Client: The target is the PRC barrel domain of ribosome maturation factor RimM from Exiguobacterium sp. Where does my nanobody sit on it?

Target: DEHEFYYHEIIGCEAVVDGEVIGVVDDIFETNGANDVWVIKRPGKSDALIPYIESVVQEIDVDAKRVVITPIPGM

Starting nanobody: QWQLVESGGGLVQAGGSLRLSCTASGFTFSKQIMGWYRQTAGNEREWVAFITTGGSTLYADSVKGRFTISRDNAKNTVYLQMNSLKPEDTAVYYCAAKHRRGETYSWGQGTPVTVSS

The two are predicted to dock like this:
């Protein structure tokens, strides 16, 4: 089932792409059209800006502090 | 207390350019996502652009390719370079500081921009 998560549950999670941790969710902001954008801090790299939509965010595991993200252009 | 002061607005002909500035005080500027919004009379405030603490940017579709957001952490200032201005860009432009890890924003007083045809 689809489930809404609070910001504090998502912030601090490790972001995983293709089995590798790329960074940590540091903050979330909202744009026009209601989709949240997750800011992923990456060591030595620019922030990744990840839209919270089903085609991009594959799994959220707040107990494990881990989110799984599909690679998107510009990552 | 958080303060944001916009400047640089004015009257410009369509096709022209303006550079808006927003100077911040009362908080650690380098730790906040900064943004620009705009508002026309009778309408809700519309997001225009954000810049993250790491310098990554995101733009509303209506301004992509024409507007550039930037920041200078040494001067506690965020800028909006607006090129190829259209009458539809006429609005009061507001600087915003996003409170870290929450949904709350602090706002400036706004700077009006009028783009004449």
């Amino acid at each position: 089932d689809e489930h809404e998560f609070y910001y504090h549950e998502i912030i601090g999670c490790e972001a995983v792409v293709d089995g590798e941790v790329i960074g940590v969710v540091d903050d979330i902001f909202e744009t026009n059209g209601a989709n949240d954008v997750w800011v992923i801090k990456r060591p030595g790299k620019s922030d990744a800006l990840i839209p919270y939509i089903e085609s991009v965010v594959q799994e959220i595991d707040v107990d494990a502090k881990r989110v799984v993200i599909t690679p998107i252009p510009g990552m | 207390q958080w303060q944001l002061v916009e400047s640089g607005g004015g009257l410009v002909q369509a096709g022209g350019s303006l550079r808006l500035s927003c100077t911040a005080s009362g908080f650690t500027f380098s730790k906040q996502i900064m943004g620009w919004y705009r508002q026309t009379a009778g309408n809700e405030r519309e997001w225009v652009a954000f810049i993250t603490t790491g310098g990554s940017t995101l733009y509303a579709d209506s301004v992509k390719g024409r507007f550039t957001i930037s920041r200078d952490n040494a001067k506690n200032t965020v800028y909006l370079q607006m090129n190829s201005l259209k009458p539809e860009d006429t609005a009061v432009y507001y600087c915003a500081a996003k409170h870290r890890r929450g949904e709350t924003y602090s706002w400036g007083q706004g700077t009006p921009v009028t783009v004449s045809s």

Consultant: It covers a hydrophobic patch around target Phe29, bordered by acidic residues. CDR2 reaches target Asp47, while CDR3 meets target Asp26 and Asp27, numbering sequentially along each chain. All structures and binding effects here are computed, not measured.

Client: Could Arg100His cost the binder some grip?

Consultant: No, the predicted grip tightens, making this variant the reference, our best so far. In CDR3, arginine's salt bridge to target Asp26 gives way to a ring that rests against Asp26 and Asp27 and hydrogen-bonds to the latter, perhaps fitting more snugly.

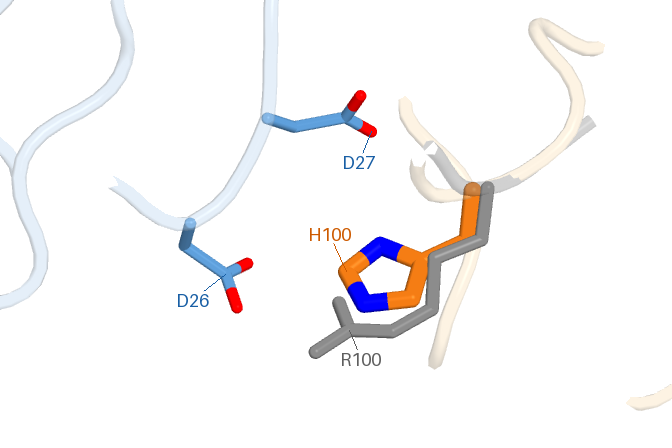
Arg100His beside target Asp26 and Asp27, with the old side chain gray, the new orange and target residues blue. These views use one predicted model apiece and draw its polar contacts as dashes; the text follows the consensus of the predictions, so the two can differ.

Client: Does Thr57Trp/Glu103Arg strengthen the hold?

Consultant: Yes, modelled binding strengthens, and both changes carry forward. CDR2 position 57 still only grazes target Leu49, and CDR3 position 103 still lies against target Tyr7. Reversing a negative charge may suit this acidic surface, but neither change is isolated.

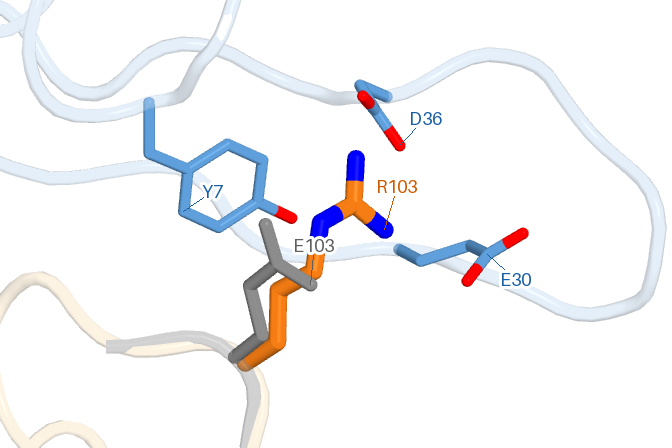
Glu103Arg with target Tyr7, Glu30 and Asp36.

Client: Should I expect Arg103Asn/Tyr105Trp to leave binding intact?

Consultant: Expect it to become far worse, so the reference stays. Asparagine keeps the contact with target Tyr7, and tryptophan, also in CDR3, merely brushes target Phe29. Lost positive charge or added bulk could be responsible.

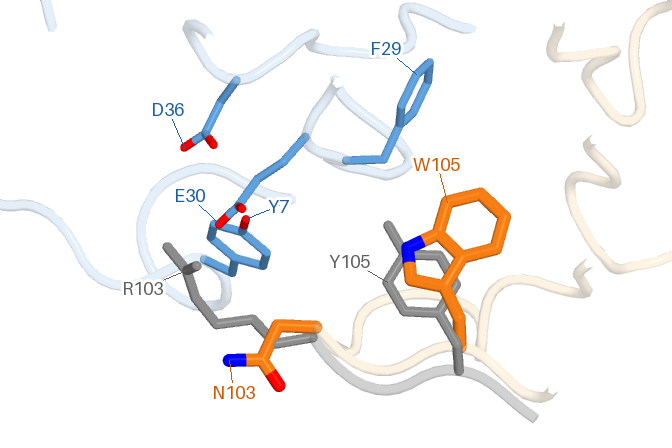
Arg103Asn/Tyr105Trp near target Tyr7, Phe29 and Glu30.

Client: Estimate whether Phe50Tyr improves, impairs or maintains binding.

Consultant: It likely impairs it greatly. Either CDR2 ring meets target Phe29, but binder Gly54 and Ser56 lose contacts with target Asp47. The added hydroxyl may sit poorly in hydrophobic surroundings and shift the loop.

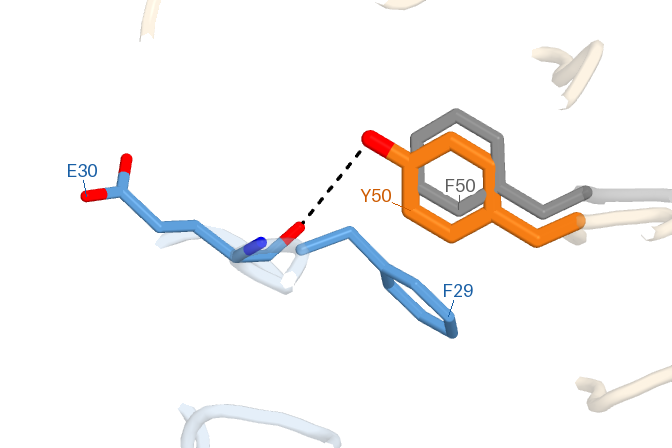
Phe50Tyr beside target Phe29 and Glu30.

Client: What happens when the binder carries Gly102Ser?

Consultant: Predicted binding stays about level, and the reference keeps glycine. Both residues only skim target Tyr7 and Asp27, suggesting this CDR3 position has room for a small side chain.

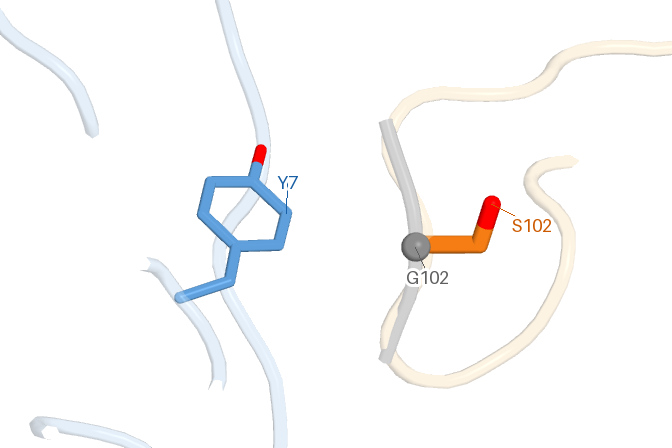
Gly102Ser near target Tyr7.

Client: Could Gly54Ile/Ser56Arg loosen the grip?

Consultant: Yes, the predicted grip loosens sharply, and no reliable pose emerges. In the reference, both CDR2 residues hydrogen-bond to target Asp47. Larger side chains may crowd that close approach.

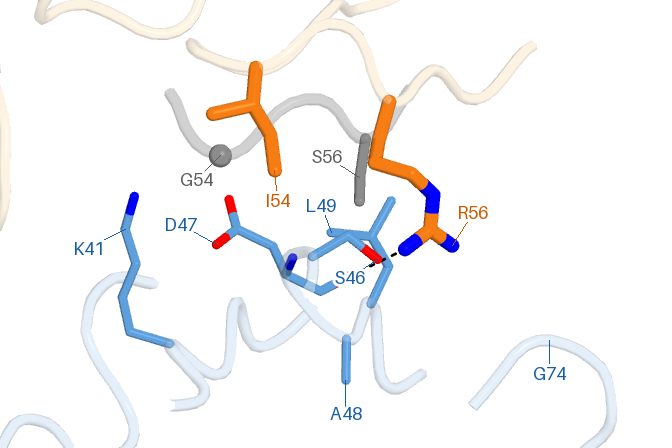
Gly54Ile/Ser56Arg with target Lys41, Ser46, Asp47 and Leu49.

Client: Does Trp57Ile/Arg101Tyr strengthen binding?

Consultant: No, computed binding gets much weaker, with no trustworthy placement. Binder Trp57 hardly engages, whereas CDR3's Arg101 lies against target Ile11, forms a salt bridge with Asp26 and hydrogen-bonds to Asp26 and Asp27. Losing arginine is the likelier cause, though unproven.

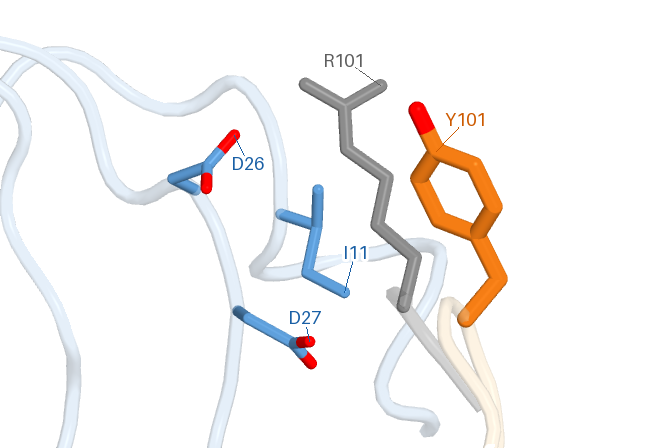
Arg101Tyr with target Ile11, Asp26 and Asp27.

Client: Would Leu58Asn/Arg103Pro leave binding intact or alter it?

Consultant: The prediction is a large turn for the worse. CDR2's Leu58 covers target Phe29 and Val37, while polar asparagine finds no lasting contact. Proline still meets target Tyr7 but removes a charge. Framework Trp47 also lets go of target Asn32, suggesting a wider shift.

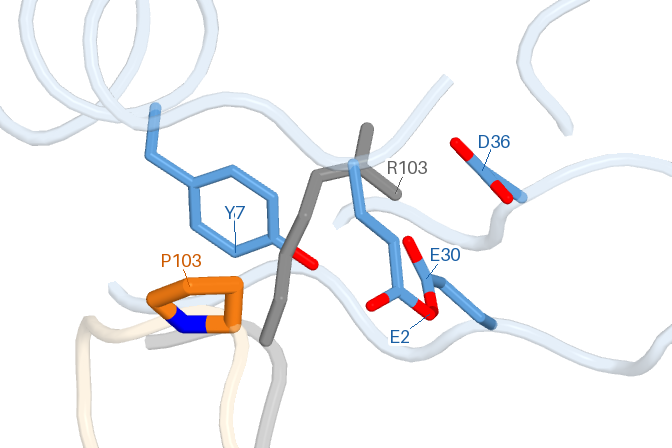
Arg103Pro near target Tyr7, Glu30 and Asp36.

Client: What is your estimate for Leu58Phe/Arg101Gly?

Consultant: It likely impairs binding. Phenylalanine keeps target Val37 but loses Phe29. Glycine retains only a backbone hydrogen bond to target Asp27, giving up Ile11 and Asp26. Either loss could matter.

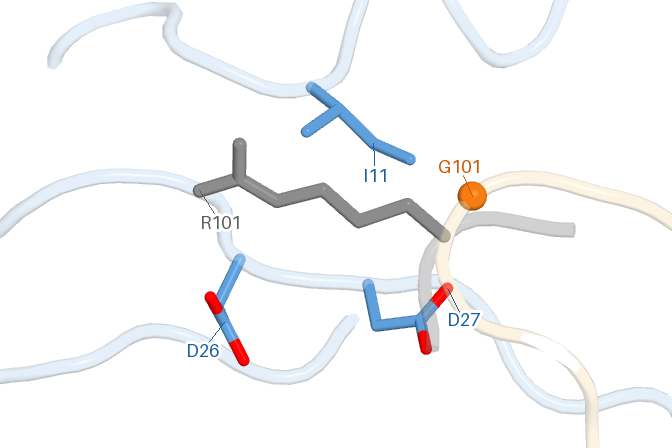
Arg101Gly with target Ile11, Asp26 and Asp27.

Client: What happens with Ser56Thr/His100Arg?

Consultant: Binding is predicted to deteriorate. Threonine touches target Leu49 but lacks serine's hydrogen bond to the Asp47 backbone. Arginine trades histidine's fit against target Asp26 and Asp27 for a salt bridge, undoing the earlier favorable change.

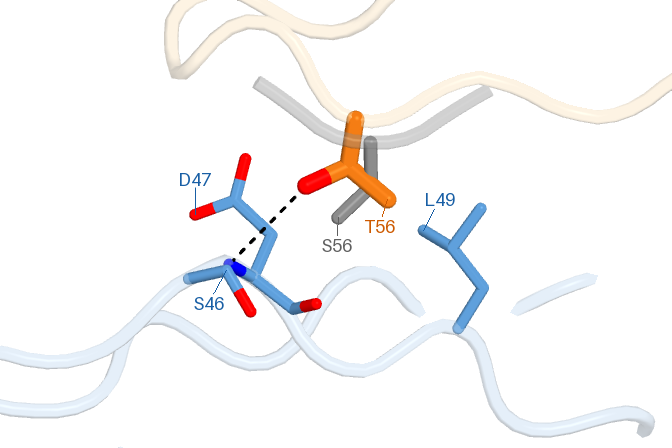
Ser56Thr beside target Ser46, Asp47 and Leu49.

Client: Could Gly102Thr/Tyr105Arg cost some grip?

Consultant: No, the modelled grip tightens greatly, and this becomes the reference. Where tyrosine only brushes target Phe29 and Glu30, arginine forms a salt bridge with Glu30. Threonine stays peripheral, while binder Phe50 gains target Val37 and Leu49. The charge pairing plausibly helps, though both changes arrive together.

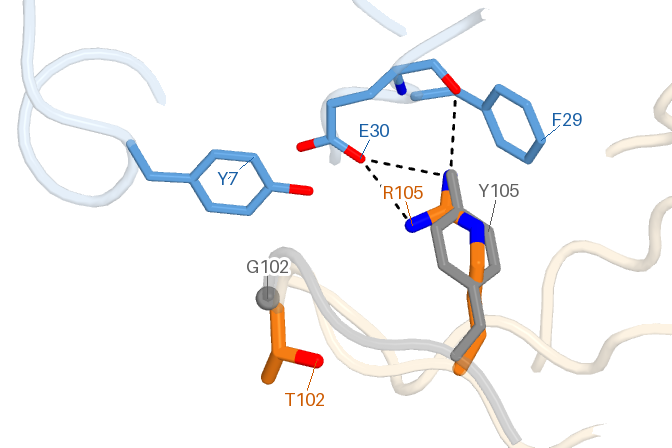
Gly102Thr/Tyr105Arg with target Tyr7, Phe29 and Glu30.

Client: Does Arg105Trp strengthen the hold?

Consultant: No, the predicted hold is far weaker. Tryptophan loses the salt bridge to target Glu30 and scarcely reaches Phe29. This single change suggests that charge matters more than aromatic bulk here.

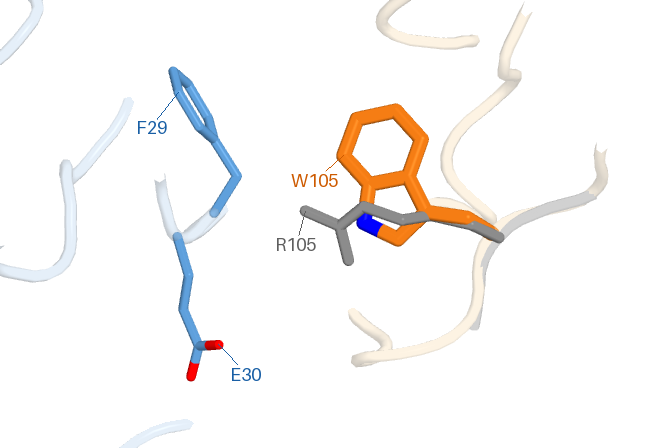
Arg105Trp beside target Phe29 and Glu30.

Client: Should Phe50Leu leave binding intact?

Consultant: No, expect much worse binding. Phenylalanine spans target Phe29, Val37 and Leu49, while leucine reaches only Phe29. Being hydrophobic is apparently not enough without the ring's breadth.

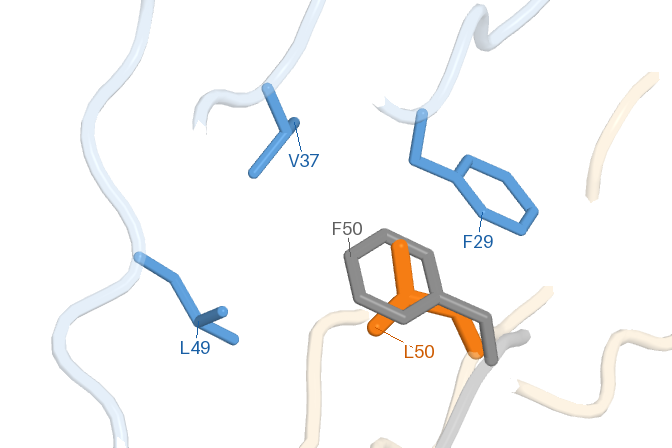
Phe50Leu with target Phe29, Val37 and Leu49.

Client: Would you estimate that Thr52Ala improves, impairs or maintains binding?

Consultant: It likely impairs it severely. This CDR2 threonine rests on target Val39 and hydrogen-bonds to Asp47. Alanine, shorter and without a hydroxyl, barely reaches either, and binder Gly54 loses its bond to the target backbone.

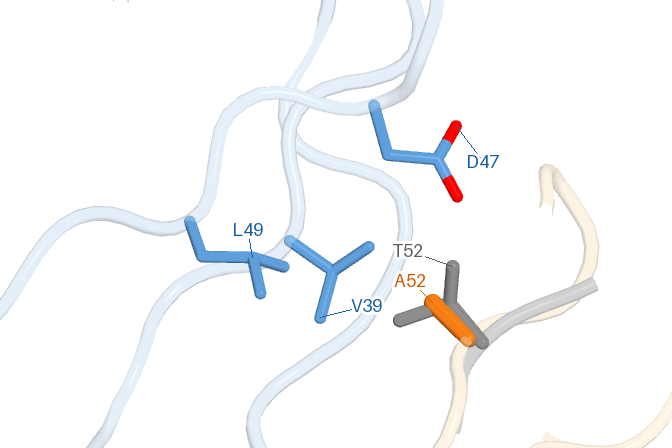
Thr52Ala with target Val39, Asp47 and Leu49.

Client: What happens with Phe50Ser/His100Phe?

Consultant: Predicted binding deteriorates steeply, leaving no dependable pose to inspect. Presumably serine cannot cover the hydrophobic patch, and phenylalanine's ring cannot supply histidine's hydrogen bonds, now directed at target Asp26.

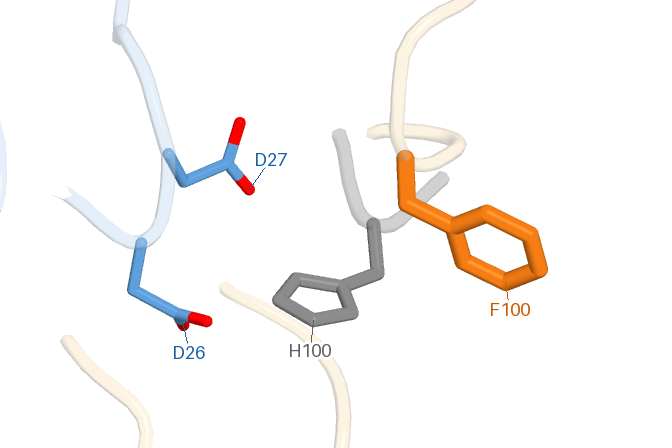
His100Phe, laid onto the reference's pose, beside target Asp26 and Asp27.

Client: Could Thr102Val/Arg103Val weaken the grip?

Consultant: Yes, the computed grip loosens. Binder position 102 remains marginal, but Arg103 in this reference forms a salt bridge with target Glu30. Valine there touches target Tyr7 and Glu30 without pairing charges, which may explain the decline.

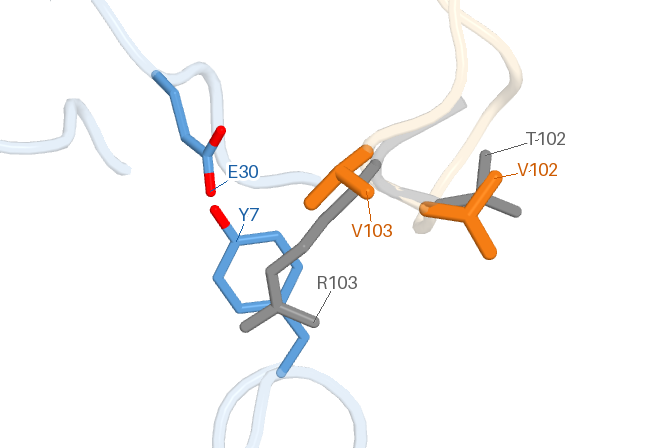
Thr102Val/Arg103Val near target Tyr7 and Glu30.

Client: Does Gly54Ile/Gly55Tyr strengthen binding?

Consultant: No, modelled binding gets much weaker. Isoleucine leans on target Ser46 and Asp47 but loses glycine's backbone hydrogen bonds to Asp47, and tyrosine finds no stable partner. This CDR2 turn may need a backbone shape that glycine adopts easily.

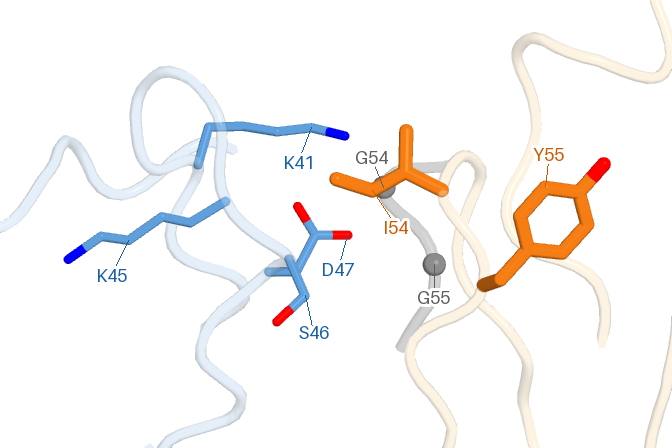
Gly54Ile/Gly55Tyr with target Lys41, Ser46 and Asp47.

Client: Which variant is best overall?

Consultant: The one carrying Thr57Trp/Arg100His/Gly102Thr/Glu103Arg/Tyr105Arg. It is predicted to bind far better than the start, with a confidently modelled interface.

Its sequence: QWQLVESGGGLVQAGGSLRLSCTASGFTFSKQIMGWYRQTAGNEREWVAFITTGGSWLYADSVKGRFTISRDNAKNTVYLQMNSLKPEDTAVYYCAAKHHRTRTRSWGQGTPVTVSS

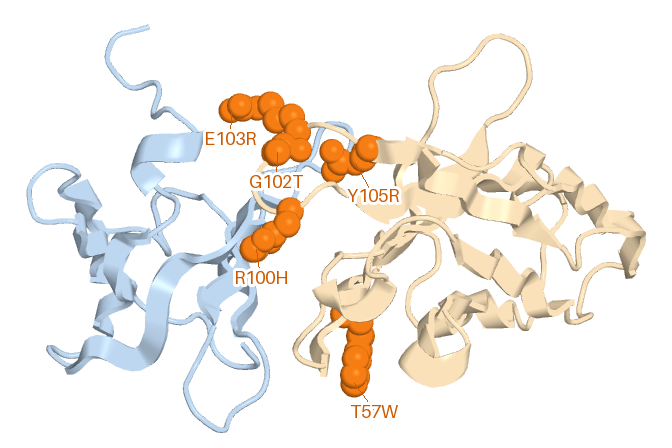
The whole final complex, with the target pale blue, the binder pale orange and side chains that differ from the start as orange spheres.

Client: So what does this target want from a binder?

Consultant: The predictions favor a hydrophobic center with polar contacts on either side. Binder Phe50 covers target Phe29, Val37 and Leu49, and neither tyrosine nor leucine substitutes well. Binder Ile33, Trp47 and Lys98 also surround target Phe29, though no variant tests them.

Around target Asp47, they favor a compact CDR2 with Thr52, Gly54 and Ser56 supplying hydrogen bonds. In CDR3, they favor His100 and Arg101 against target Asp26 and Asp27, and Arg103 and Arg105 facing target Glu30. Positive charge is no blanket rule, since histidine outperforms arginine at 100.

The evidence is cleanest at binder positions 50, 52, 100 and 105, where single changes alter the outcome, and it argues against removing the hydroxyl-bearing side chain at 52 or putting tryptophan at 105. Paired changes suggest also avoiding bulk in the CDR2 turn, a polar replacement for Leu58, and the loss of arginine at 101 or 103.